Client: My target is a DUF4168 domain-containing protein from Desulfonatronospira: MQDSKNFMGSDIGESEMDKVAEAYKSIKSIKENVHKEMTALNDSDETLQKLEKAGEDMVRAVEQQGLDFETYNEAMEAVKTDDELRRSLNKRLQSSGEH

My starting binder is a nanobody, numbered sequentially along its chain: QVQLQESGGGLVQAGGSLRLSCAASGRTLSILGIGWFRQAPGTEREFVAAIGTRSGRTYYADSVKGRFTISIDKAKNTVYLQMNSLKPEDTAVYYCAAEVPGLYGPRYVYWGQGTQVTVSS

In silico complex, binder last:
């Protein structure tokens, strides 16, 4: 049996990129909501509690996709320097998709 | 709110061993990992080793690879740093720190008080 895969950089496959994209959407929404709430806050303790809650929600969002957070971060770092991965992520993030 | 407590520091002869512990308590649901850092007088705090508390992945600075081993007992919420083949250059205050997701990426937010490690020649 011969495996023709030959990776010179990233080994992030299509199935893993599906999971990364779903986690990214959830994390983006969490960050946007925290930004809105923090703009309305006058209390530093309340701000810290919101940030802690957001951190928990981010961990949960990644793990719900079957990823650990290190894998998610590695993918997001790879997207910064790998044009094909970046296009793959952007394609998955488009709301209307194919047409 | 996370509290970190280091223990296990002390004085040891060059070539000897020490085991540091970092016990975590409080609200730990957002913690991605625990790292060890060290600072000698007149220097910047430097990374030593880290472990992903959910994944078990380990990371080491080049200067300690092969000599130090990081591990976790999840049941006790405690991370250990086994330091073997100690050198005078390892003399420093050792801190554990907890990494959490931030708005701009993961960052070390919670820090212990530090424990002194002194390696005599």
């Amino acid at each position: 049996m011969q495996d023709s895969k030959n990776f010179m950089g990233s080994d992030i496959g299509e199935s893993e990129m599906d999971k990364v994209a779903e986690a990214y959407k959830s994390i983006k929404s969490i960050k946007e909501n925290v930004h809105k709430e923090m703009t309305a806050l006058n209390d530093s303790d309340e701000t810290l509690q919101k940030l802690e809650k957001a951190g928990e929600d981010m961990v949960r969002a990644v793990e719900q996709q079957g990823l650990d957070f290190e894998t998610y971060n590695e993918a997001m770092e790879a997207v910064k320097t790998d044009d094909e991965l970046r296009r793959s992520l952007n394609k998955r993030l488009q709301s209307s998709g194919e047409h | 709110q996370v509290q970190l407590q280091e223990s296990g520091g002390g004085l040891v002869q060059a070539g000897g061993s020490l085991r540091l512990s970092c016990a975590a308590s409080g609200r730990t649901l957002s913690i991605l990992g625990i790292g060890w850092f060290r600072q000698a007088p007149g220097t910047e705090r430097e990374f030593v080793a880290a472990i992903g508390t959910r994944s078990g992945r380990t990371y080491y600075a080049d200067s300690v690879k092969g000599r130090f081993t990081i591990s976790i007992d999840k049941a006790k919420n405690t991370v250990y740093l086994q330091m073997n083949s100690l050198k005078p250059e390892d003399t420093a205050v050792y801190y554990c720190a907890a990494e959490v997701p931030g708005l701009y990426g993961p960052r070390y937010v919670y820090w212990g008080q530090g424990t002194q490690v002194t390696v005599s020649s």

How does it sit?

Consultant: All structures and binding effects here are a model's predictions, presumably reasonable guesses but not measurements. The nanobody meets a largely helical, acidic surface. Its R27 in CDR1 and R54 and R57 in CDR2 form salt bridges, while L32 in CDR1 and P101 and L103 in CDR3 make nonpolar contacts. This design is our first reference, meaning the best so far, and each mutant builds on the current reference.

Client: Does L32S with P106G favour binding or disfavour it?

Consultant: It strongly disfavours it, by prediction. Binder L32 rested against target F69, and CDR3's P106 against target N73; the mutant has no reliable placement. Lost nonpolar surface or a looser loop could be responsible.

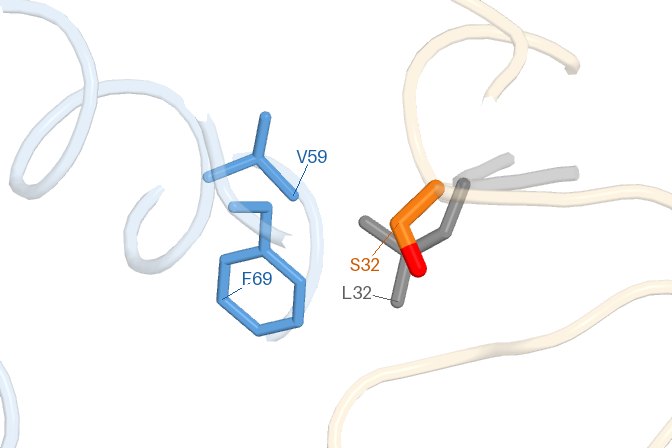
L32S near target V59 and F69, with the old side chain gray, the new one orange and target residues blue. Dashes in these pictures mark polar contacts in a single prediction; the text goes by what most predictions agree on, which may be fewer bonds.

Client: Should I expect S30R with R57Y to boost binding?

Consultant: No, expect a steep decline. CDR1's S30 lay against target G55 and E56. Binder R57 formed salt bridges with target D68 and E74, touched E70 and hydrogen-bonded to T71. Tyrosine cannot supply that charge, and arginine may crowd position 30, but the mutant's pose is too uncertain to tell.

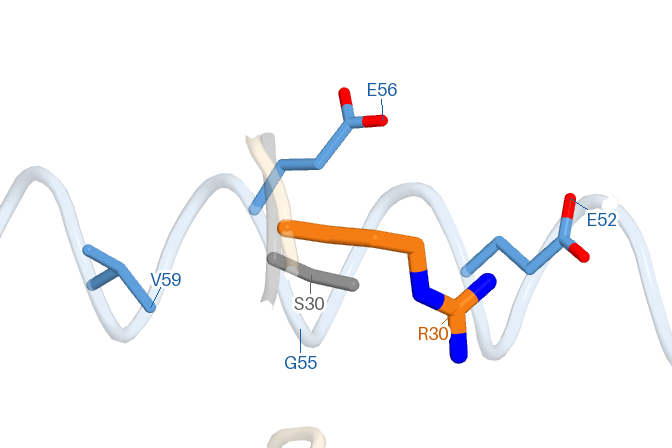
S30R laid onto the reference pose, near target E52, G55, E56 and V59.

Client: True or false: R57N with P101M changes binding very little.

Consultant: False; predicted binding deteriorates. Binder N57 trades arginine's network for a hydrogen bond to target E70. Binder M101 touches target G55, M58, V59 and F69, as proline did. The lost salt bridges are plausible culprits, though neighbouring contacts also shift.

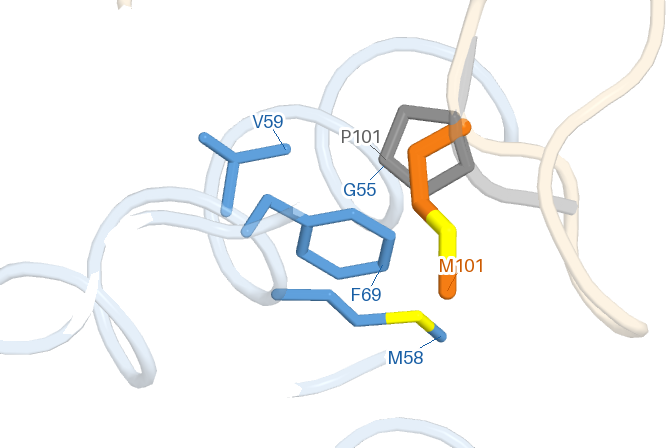
P101M beside target G55, M58, V59 and F69.

Client: Any binding benefit from G102F?

Consultant: None; it is a predicted liability. This CDR3 glycine grazed target K31 and M58, and phenylalanine only grazes K31. The ring finds nothing to fill, and the loop may need glycine's backbone freedom.

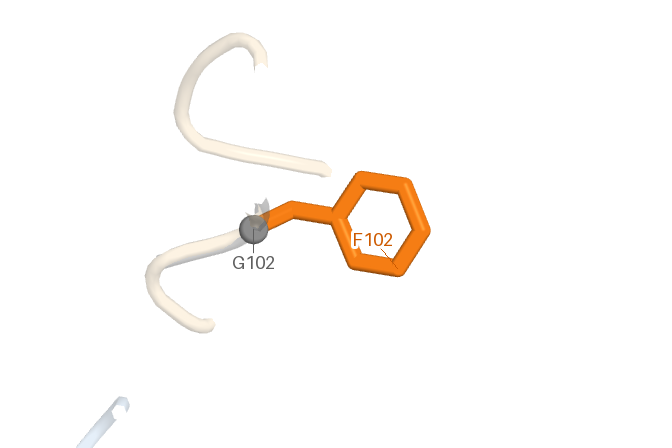
G102F, with no target residue close enough to draw.

Client: Does Y59L with Y110F make the binder stick better?

Consultant: No, modelled binding is worse. CDR2's Y59 brushed target E70, while leucine makes no lasting contact. In CDR3, F110 still touches target E52 but lacks the hydroxyl for tyrosine's hydrogen bond. Binder R57 also loses its bridge to target D68, so the cause is unclear.

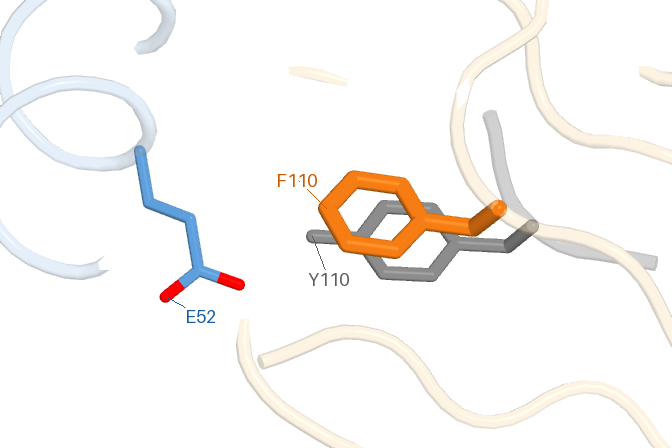
Y110F beside target E52.

Client: Is L103M with Y104H favourable or unfavourable?

Consultant: Favourable in the prediction, so this becomes the reference. Binder M103 keeps leucine's backbone hydrogen bond to target K31 and its contacts with K31 and L51, and adds V34. Binder Y104 only skimmed target H35, and histidine has no consistent partner. Methionine's flexible reach may explain the gain, but neither mutation appears alone.

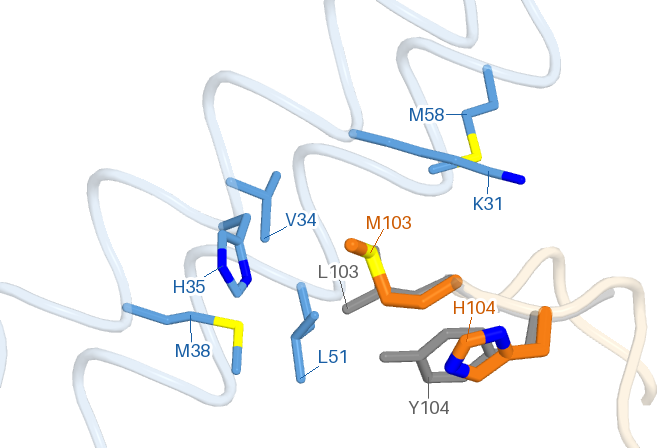
L103M and Y104H near target K31, V34, H35 and L51.

Client: Should I expect a boost from P101F?

Consultant: No, expect a sharp decline. Binder F101 keeps target M58, V59 and F69 and reaches I27, but leaves G55, while binder P106 loses target N73. The ring may be too bulky for the loop to seat properly.

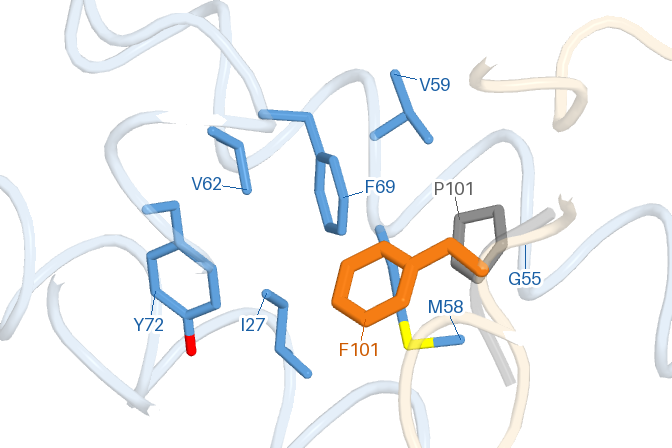
P101F among target I27, G55, M58, V59 and F69.

Client: True or false: G102M with Y110H leaves binding much the same.

Consultant: False; computed binding weakens. Binder M102, like phenylalanine, only brushes target K31. The shorter H110 no longer holds target E52, and the backbone hydrogen bond from framework Q1 to that glutamate also goes. Either mutation could contribute.

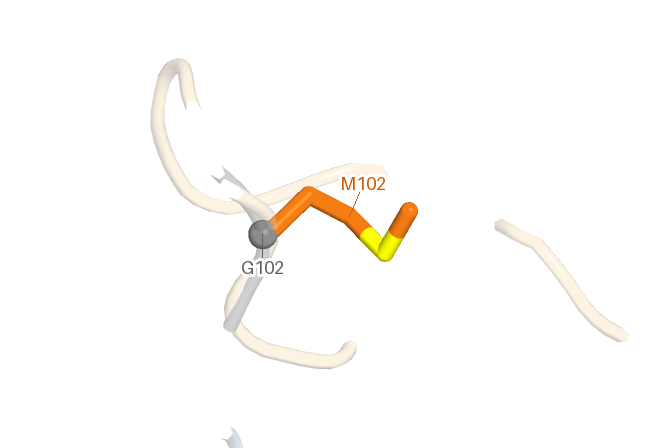
G102M, with no target residue near enough to show.

Client: Any benefit from S30R with R54N?

Consultant: None; the pair is a severe predicted liability, leaving no dependable pose. Binder R54 lay against target V59 and paired with E63, a salt bridge asparagine cannot make. Arginine again replaces the binder's small serine beside target G55 and E56, but always with a second mutation, so its share is unknown.

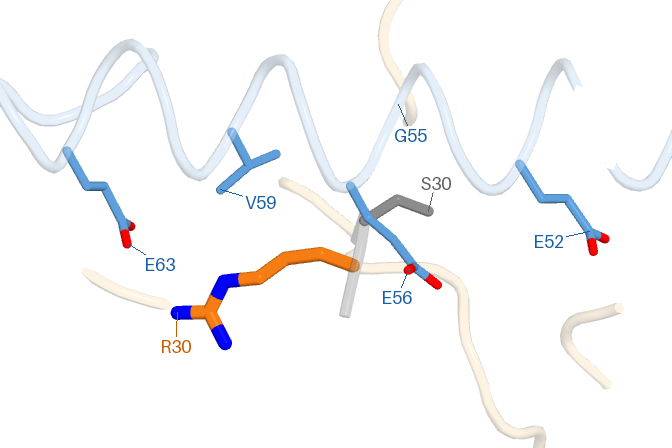
S30R overlaid on the reference pose, near target G55, E56, V59 and E63.

Client: Does L29I make it hold on better?

Consultant: No, predicted binding is worse. Both side chains at this CDR1 position touch target E56. Elsewhere, binder R57 gains a salt bridge to target E70 and binder S55 loses target D68. These contacts do not readily explain the decline.

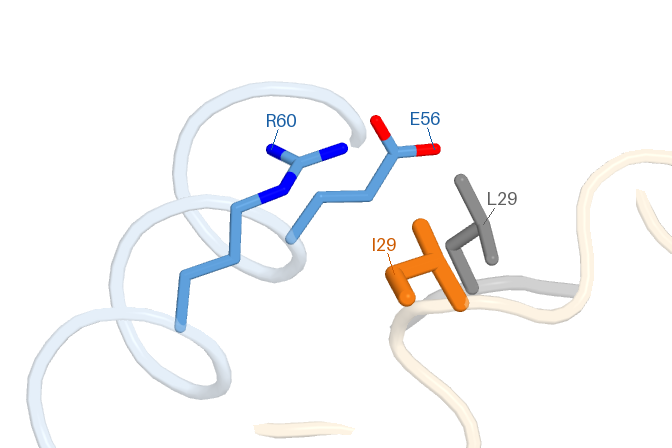
L29I near target E56 and R60.

Client: Does P101V favour binding or disfavour it?

Consultant: The prediction favours it, making this the reference. Binder V101 covers the same target G55, M58, V59 and F69, while binder Q1, L29 and S30 each shed a contact. The gain is not explained by extra contacts; perhaps valine fits more snugly or frees the backbone from proline's constraint.

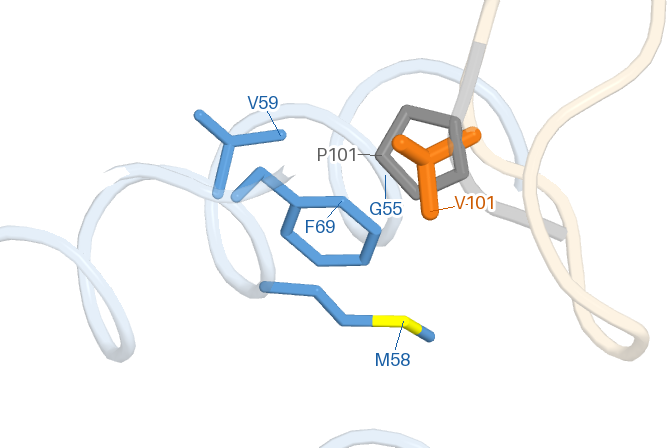
P101V against target G55, M58, V59 and F69.

Client: Should I expect V101S to strengthen binding?

Consultant: No, expect a large drop. Where valine nestled in, serine only skims target L51, G55, M58 and F69. A small polar group probably leaves this greasy patch poorly covered.

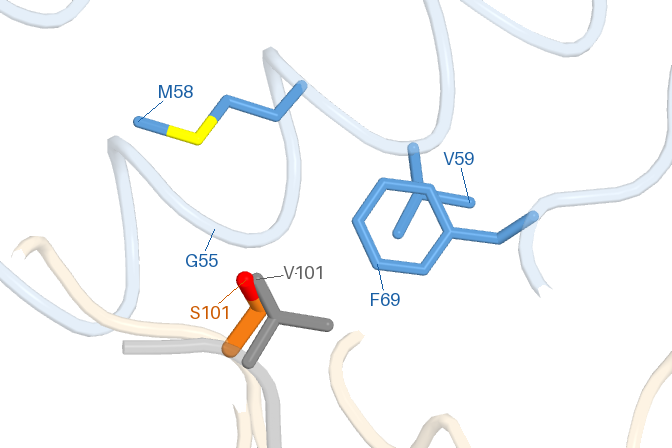
V101S near target G55, M58, V59 and F69.

Client: True or false: S30G with V101P makes little difference.

Consultant: False; modelled binding deteriorates. Binder S30 rested on target E56, whereas glycine only brushes E56 and V59. Proline keeps valine's partners, and binder Q1 regains target E52. The decline agrees with the earlier preference for valine, though glycine may contribute.

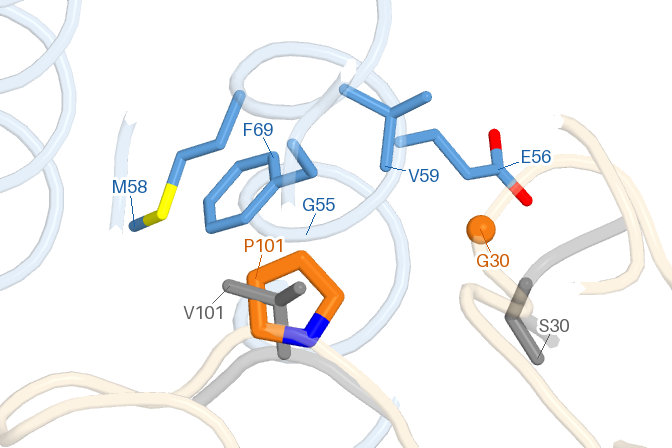
S30G and V101P near target G55, E56, M58, V59 and F69.

Client: Any binding benefit from P106Y?

Consultant: None; it is a major predicted liability. In the reference, binder P106 sits against target F69 and N73; with tyrosine, no convincing pose emerges. Proline's compact ring may both fit there and shape CDR3.

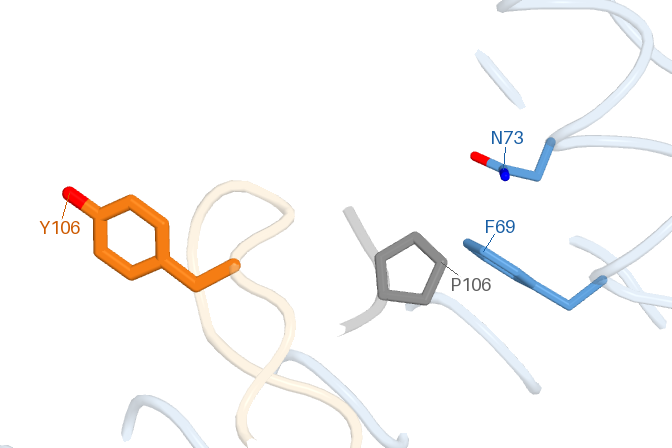
P106Y laid onto the reference pose, beside target F69 and N73.

Client: Does L32K with Y110N make it stick better?

Consultant: No, predicted binding is far worse, with no trustworthy placement. Lysine puts a charge where binder L32 met target F69, and asparagine is probably too short for Y110's hydrogen bond to target E52. Their effects cannot be separated.

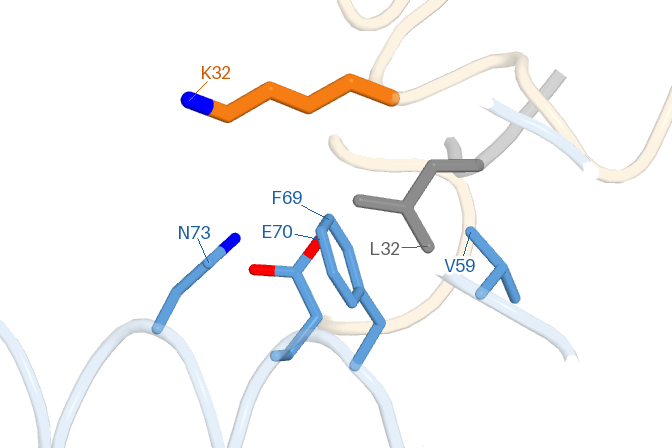
L32K near target V59, F69, E70 and N73.

Client: Does R57K with V101K help binding or hurt it?

Consultant: It hurts badly in the prediction, and the pose is unresolved. Binder K57 stays positive but lacks arginine's broad hydrogen-bonding head for target D68, T71 and E74. Binder K101 would bring charge to the nonpolar patch around target M58 and F69. Either could be costly.

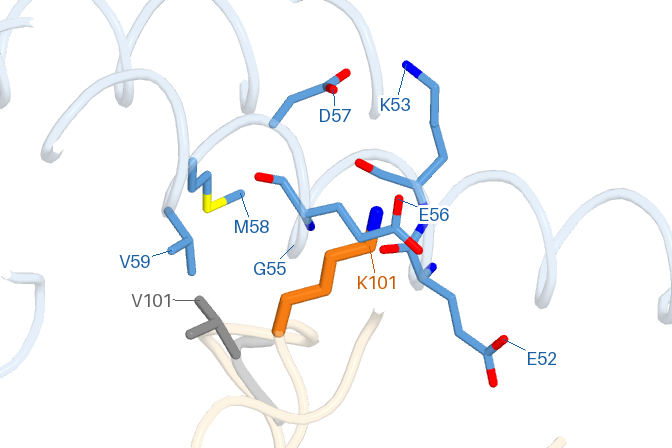
V101K overlaid on the reference pose, near target G55, E56, M58 and V59.

Client: Which design is best overall?

Consultant: The one carrying P101V, L103M and Y104H, predicted to bind far better than the start, with a confidently modelled interface: QVQLQESGGGLVQAGGSLRLSCAASGRTLSILGIGWFRQAPGTEREFVAAIGTRSGRTYYADSVKGRFTISIDKAKNTVYLQMNSLKPEDTAVYYCAAEVVGMHGPRYVYWGQGTQVTVSS

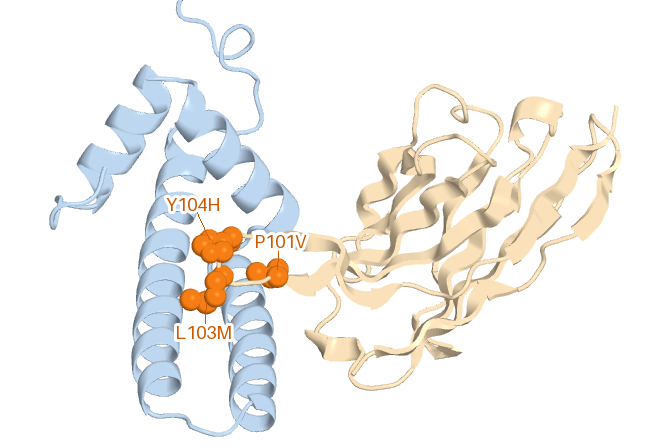
The final complex, with the target pale blue, the binder pale orange and side chains differing from the start as orange spheres.

Client: So what does this target want?

Consultant: The predictions favour a closely fitted nonpolar centre with charged partners around it. Binder position 101 suits a compact hydrophobic residue, preferably valine, against target G55, M58, V59 and F69. Binder L32 and P106 also cover target F69, and M103, introduced alongside H104, reaches target K31, V34 and L51.

Around these, the favoured design pairs binder R27 with target E56, R54 with target E63, and R57 with target D68 and E74, while binder Y110 hydrogen-bonds to target E52. Support for keeping R54, R57, Y110, L32 and S30 comes from paired mutations, and R27 was never varied.

On the binder, the predictions argue against bulky or polar residues at 101, large side chains at 102, tyrosine at 106 and even the conservative isoleucine at 29.